Q: The target is a DUF3081 domain-containing protein from Gammaproteobacteria.

Target sequence: MALHKYLSIFNRVIEHGERRNDKYHSHGLTAWHDFEGYTCFIGYRELTMTIYFHNKYTYDTPDRQTLTEFETLIDQLTNDKAFHG

Starting minibinder: SRARLIARIRARLRALRRRLRRMLRRMLRRNPGFQVPSHYSSEFNAVIADIIAAAAEDEDEDEDEDEDASEDEIEIAMFWYYFLLQNLRRLLA

Predicted structure:
Amino acid sequence: MALHKYLSIFNRVIEHGERRNDKYHSHGLTAWHDFEGYTCFIGYRELTMTIYFHNKYTYDTPDRQTLTEFETLIDQLTNDKAFHG
Amino acid sequence: SRARLIARIRARLRALRRRLRRMLRRMLRRNPGFQVPSHYSSEFNAVIADIIAAAAEDEDEDEDEDEDASEDEIEIAMFWYYFLLQNLRRLLA
Repeated sequence: MALHKYLSIFNRVIEHGERRNDKYHSHGLTAWHDFEGYTCFIGYRELTMTIYFHNKYTYDTPDRQTLTEFETLIDQLTNDKAFHG
Repeated sequence: SRARLIARIRARLRALRRRLRRMLRRMLRRNPGFQVPSHYSSEFNAVIADIIAAAAEDEDEDEDEDEDASEDEIEIAMFWYYFLLQNLRRLLA
């Protein structure tokens, strides 16, 4: 999955998601960032994706099924006219 | 301290802007019709348009050693510049 897709979805959730406890929620995704703004986080169930300023990233889940679901959701939302609309 | 954080962010933004300008200059030379992806907000587009205009006017030769960035890499750089700029604005408000 190309990194720009994750960042585009992150940006949309931050801008249009429901804010709760300093995190933003939309379509089963949670988006937040550190205080300084150098690190972006995307949450999906128990999975947390961390994206660093120099375009390196990690996943924080041992479950491959959850990772597959996450990647599928990101790809679906990337192409979803209503989500971007 | 807060002042030290703000200074670091400003320095980072200057470096990001220079890098993004170089990437855009090289992209515009090989694709003069290049445009910001359409799914971003009007504020995002306005911020990036200023850098595109500067890149179009830039005649600096230093970029001969730079590799051509893909459109995806340019989009990622646009994101980080805009995102960090918005964070700075919030800190200064």

A: All structures and binding outcomes here are computed, and none is measured.

Q: What does the binder edit Y82I do?

A: Predicted affinity falls. Y82, on helix 3, only grazes target N11 and E15, and isoleucine finds no steady partner. The salt bridge from binder R8 to target E36 also disappears. The starting sequence remains the working design.

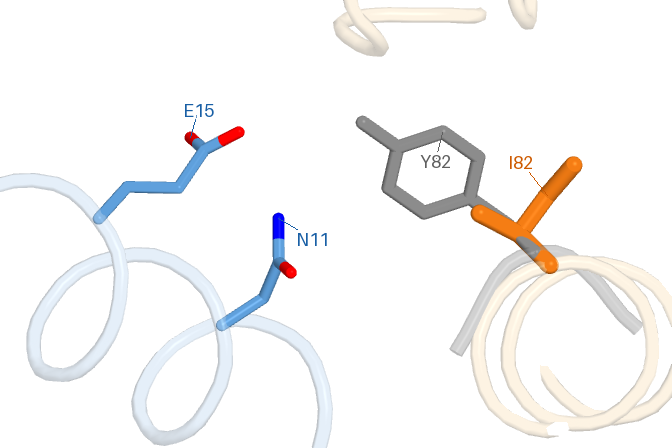
Y82I near target N11 and E15, with the old side chain gray, the new one orange and target residues blue. Each close-up shows one of several predicted models, with close polar atoms joined by dashes; the text counts only contacts that most of the models share.

Q: And F83V, next door?

A: Predicted binding is much weaker. The phenylalanine ring nestles against target F10, H33, G37 and C40. Valine is probably too short to fill that space, and the mutant cannot be placed reliably.

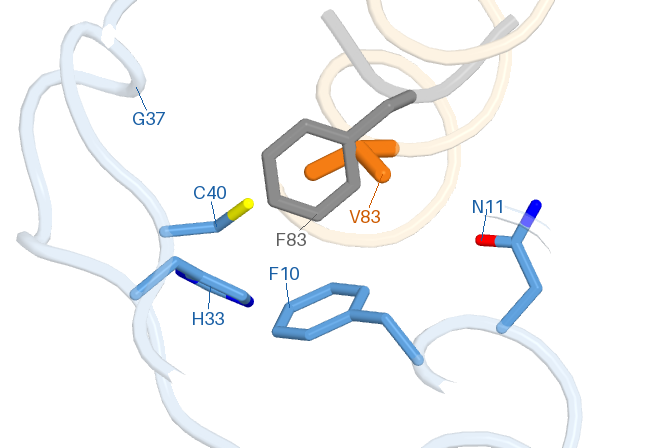
F83V with target F10, H33, G37 and C40.

Q: What about F83E?

A: It underperforms badly in silico. Glutamate hydrogen-bonds to target H33 but gives up the ring's packing, and binder W80 loses its hydrogen bond to target N55. A charge seems ill suited to this largely nonpolar patch.

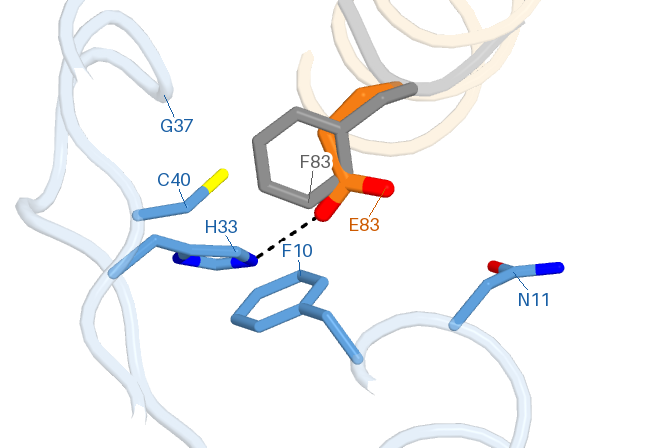
F83E beside target F10, H33, G37 and C40.

Q: How do Y40F and W80E fare together?

A: Predicted affinity falls steeply, leaving no dependable bound structure. Binder Y40, in a loop, only brushes target S8 and N11, whereas W80, on helix 3, lies against target Y38, C40, Y52 and F53. Losing tryptophan is the likelier cause, though the edits are not separated.

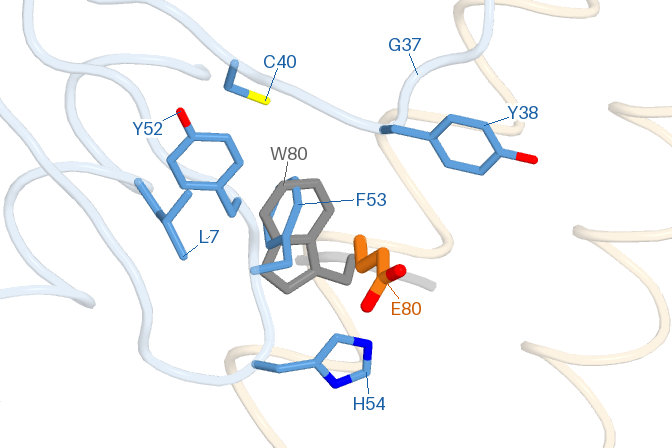
W80E among target Y38, C40, Y52 and F53.

Q: And W80I with N87L?

A: The modelled interaction gets far weaker, and its geometry is uncertain. Isoleucine is nonpolar but lacks tryptophan's broad ring and hydrogen-bond donor. Binder N87, further along helix 3, only skims target H33, E36 and G37, but its replacement may contribute too.

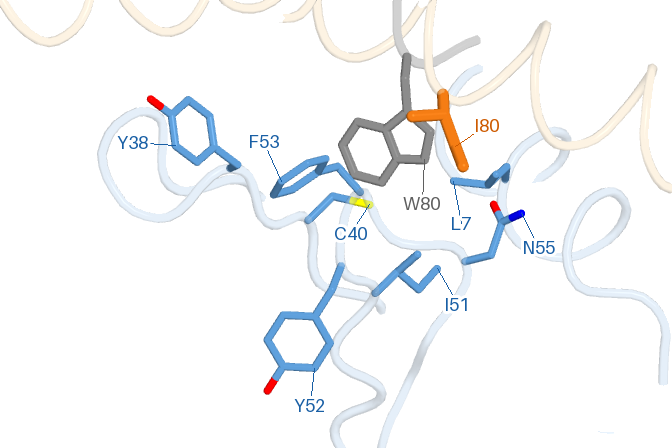
W80I with target Y38, Y52, F53 and N55.

Q: What happens with S41Q?

A: It is predicted to weaken binding. The loop serine's faint contact with target E15 is gone, and binder E43 now sits near E15. Repulsion between those glutamates may outweigh a new contact between binder L84 and target F53.

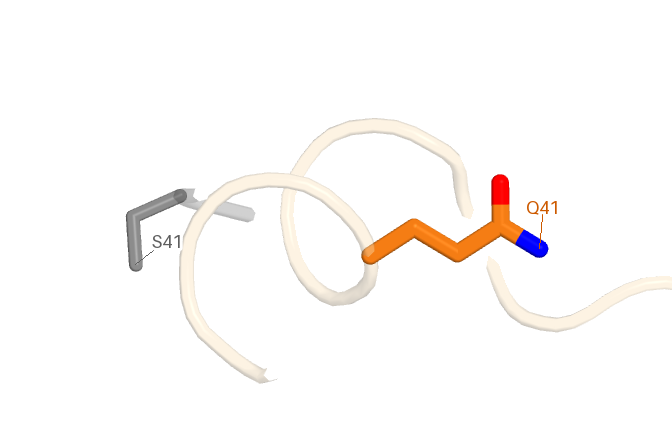
S41Q, with the old binder laid onto the new pose.

Q: What about W80L alone?

A: Predicted binding is far weaker, with no trustworthy placement. This edit isolates position 80 and suggests that being hydrophobic is not enough: the target's aromatic patch appears to need a large, flat partner.

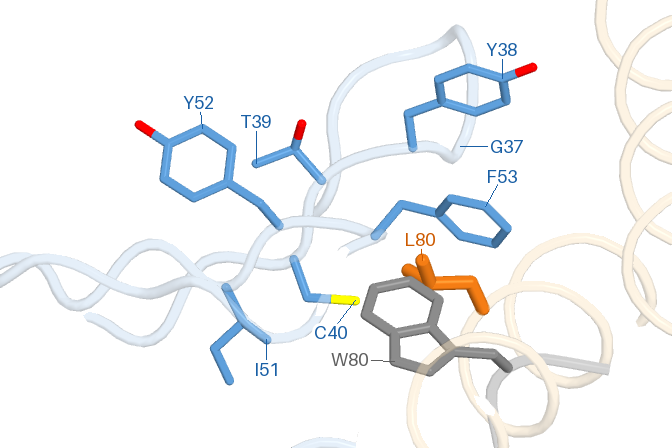
W80L among target Y38, C40, Y52 and F53.

Q: And E75L with F83Y?

A: This mutant underperforms in silico. On helix 3, leucine still rests on target H4, and tyrosine keeps phenylalanine's partners. However, binder F79 trades target F10, N11 and C40 for S8, while binder W80 gains target L7. The added hydroxyl may disturb nearby packing, but either edit could be responsible.

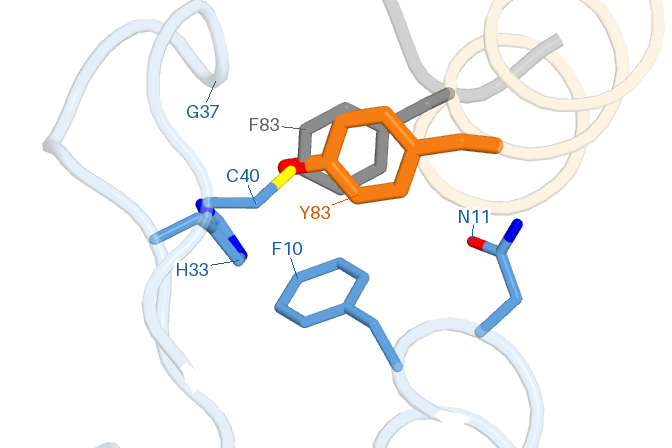
F83Y with target F10, H33, G37 and C40.

Q: What do F79Y and N87I do?

A: Predicted affinity rises, and both edits enter the working design. At position 79 on helix 3, tyrosine keeps target L7, exchanges F10 and C40 for S8, and makes a backbone hydrogen bond with N11. Isoleucine settles against target H33, which asparagine hardly reached.

Elsewhere, binder R12 gains hydrogen bonds to the backbone of target E36 and G37, and binder S41 gains one to target E15. Binder L16 and L84 let go of target F53 and Y38, respectively. Better packing and polar pairing plausibly both help, but neither edit can be credited alone.

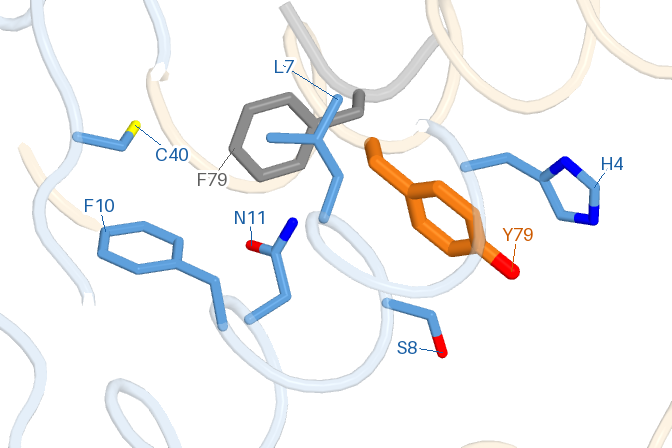
F79Y beside target L7, S8, F10 and N11.

Q: From there, what about Y79W with Y82E?

A: The modelled interaction gets much weaker, and no clear binding arrangement emerges. Tryptophan may be too bulky beside target L7 and S8. In the working design, Y82 leans on and hydrogen-bonds to target E15, so glutamate there would bring like charges together. Either could hurt.

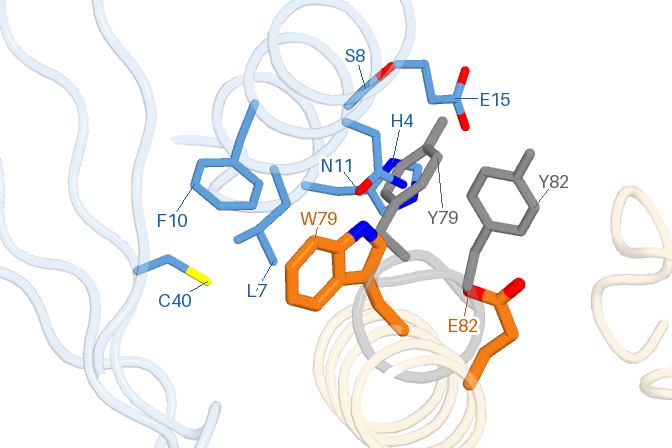
Y79W and Y82E with target L7, S8, N11 and E15.

Q: And S41E?

A: Predicted affinity falls sharply, and the binder's position becomes uncertain. The serine it replaces hydrogen-bonds to target E15, which would probably repel a glutamate. Since neutral glutamine also underperformed, size may matter alongside charge.

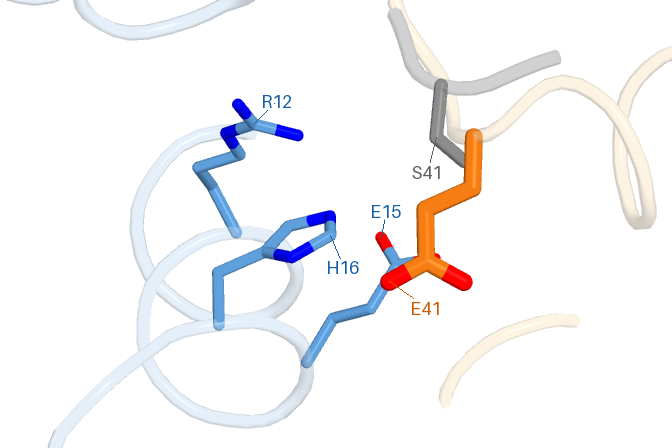
S41E laid onto the earlier design's pose, near target R12, E15 and H16.

Q: What does I9E do?

A: It is predicted to weaken binding greatly. I9, on helix 1, makes only glancing contact with target E36. Glutamate could repel that residue or unsettle the binder's own packing, but there is no reliable complex to distinguish these explanations.

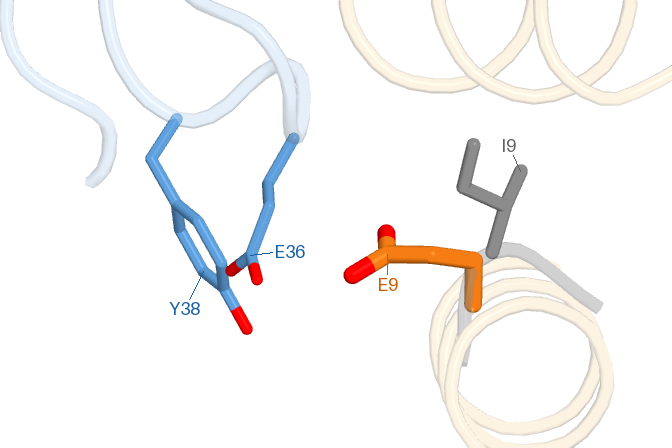
I9E laid onto the earlier design's pose, near target E36 and Y38.

Q: How about W80Y?

A: Predicted binding is weaker. Tyrosine keeps target F53 and hydrogen-bonds to the G37 backbone, but loses L7, Y38, C40, Y52 and the bond to N55. The bond from binder S41 to target E15 goes too, and new contacts with target H4 and N55 elsewhere do not compensate. The smaller ring seems only a partial substitute.

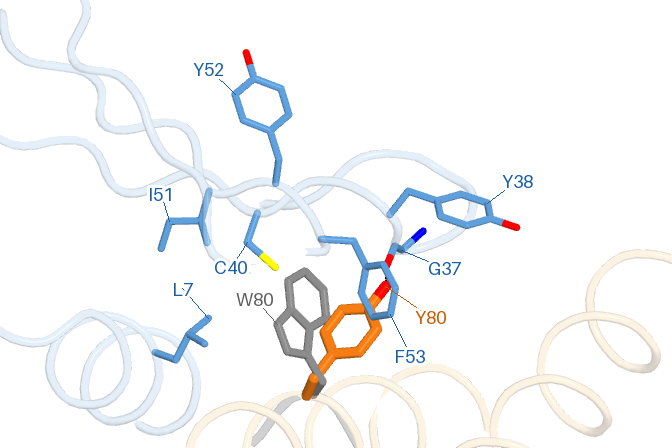
W80Y among target G37, Y38, Y52 and F53.

Q: And E75Q?

A: It outperforms the working design in silico and is carried forward. Glutamine rests against target H4 just as glutamate does, so the contacts do not explain the gain. Removing a charge from a very acidic stretch of the binder might help.

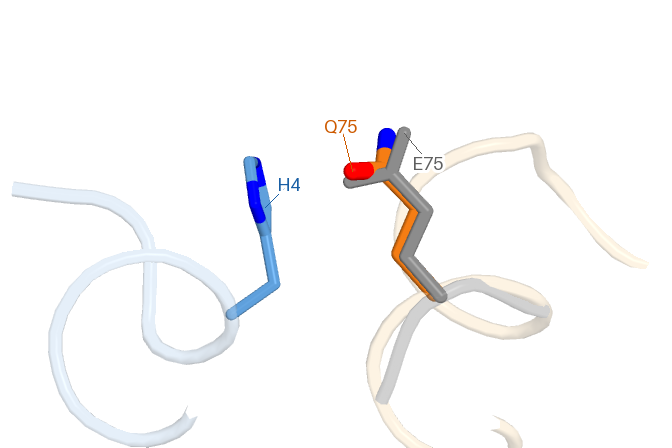
E75Q beside target H4.

Q: What about S42P with F83L?

A: Predicted affinity falls. Position 42, on helix 2, has no lasting target contact before or after. Leucine keeps target F10 but loses H33, G37, C40 and the backbone hydrogen bond with N11 that binder F83 now makes.

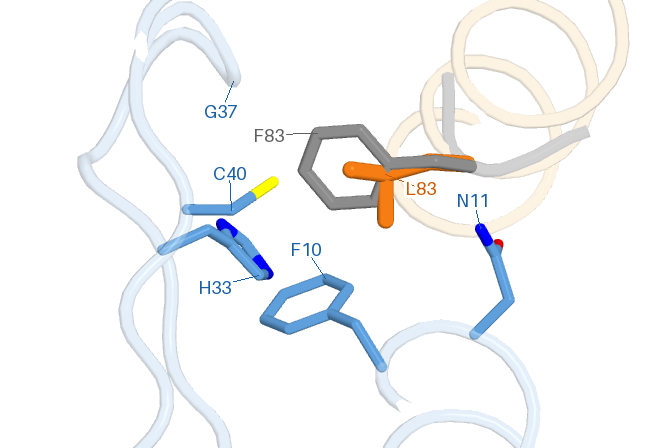
F83L with target F10, N11, H33, G37 and C40.

Q: And F83L by itself?

A: The modelled interaction again gets weaker, with leucine reaching only target F10. The proline is therefore not needed for a loss, and a ring appears necessary to span this patch.

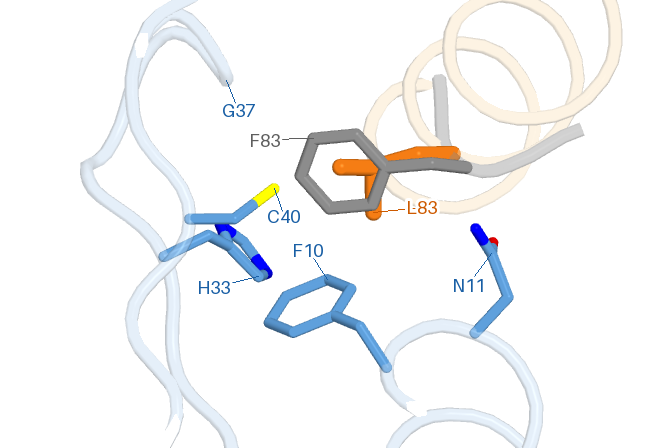
F83L near target F10, H33, G37 and C40.

Q: How do L5F and I87K fare?

A: The pair underperforms heavily in silico. On helix 1, phenylalanine retains leucine's contacts with target F35 and E36. Lysine still meets target H33 and adds a hydrogen bond to the F35 backbone. Yet binder F83 loses its bond with target N11, and binder R90 loses its bonds to target Y24 and the I14 backbone. Helix 3 may be shifting, through either edit.

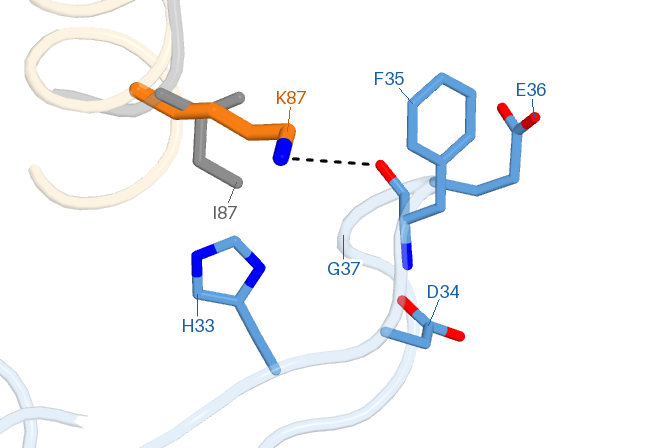
I87K beside target H33, F35 and E36.

Q: And M27R with Y79I?

A: Predicted binding is much weaker. Position 27, on helix 1, has no steady target partner either way. Isoleucine preserves packing with target H4, L7 and S8 but loses tyrosine's hydrogen bonds with S8 and N11. Binder R12, W80 and F83 also shed contacts, though binder L16 regains target F53. The lost hydrogen bonds are a plausible cause, but M27R cannot be excluded.

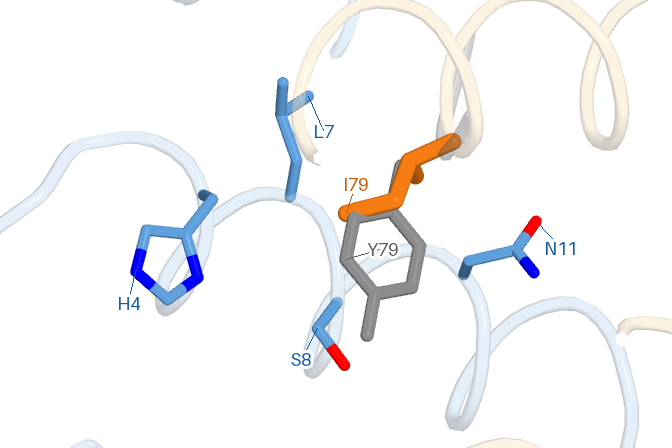
Y79I with target H4, L7, S8 and N11.

Q: Which design is best overall?

A: The one carrying E75Q, F79Y and N87I. Its predicted binding is far stronger than the starting design's, and its interface is modelled with confidence.

Final sequence: SRARLIARIRARLRALRRRLRRMLRRMLRRNPGFQVPSHYSSEFNAVIADIIAAAAEDEDEDEDEDEDASEDEIQIAMYWYYFLLQILRRLLA

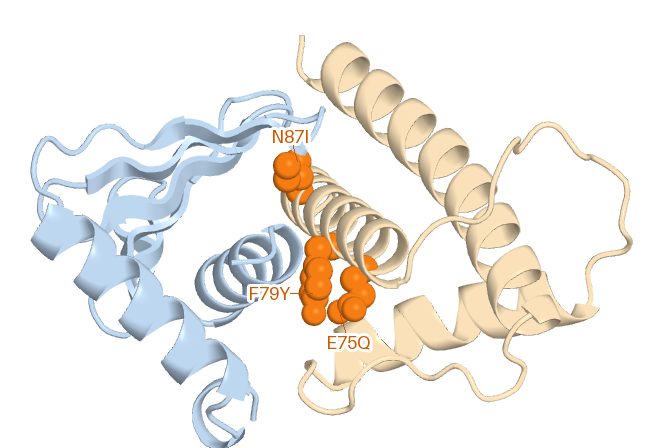
The final complex, with the target pale blue, the binder pale orange and side chains that differ from the start as orange spheres.

Q: What does this target want from a binder?

A: The predictions favor an aromatic face on helix 3. Tryptophan at 80 covers target L7, Y38, C40, Y52 and F53 and bonds to N55, while phenylalanine at 83 spans target F10, H33, G37 and C40. Around them, they favor tyrosines at 79 and 82 for hydrogen bonds with target S8, N11 and E15, neutral glutamine at 75 beside target H4, and isoleucine at 87 against target H33. The gains at 79 and 87 are only seen together.

Helix 1 adds support, with L5 against target F35, and R8 and R12 engaging the target loop around E36. The predictions argue against shrinking the rings at 80 or 83, putting glutamate at 83, and adding acidic side chains near target E15 or E36.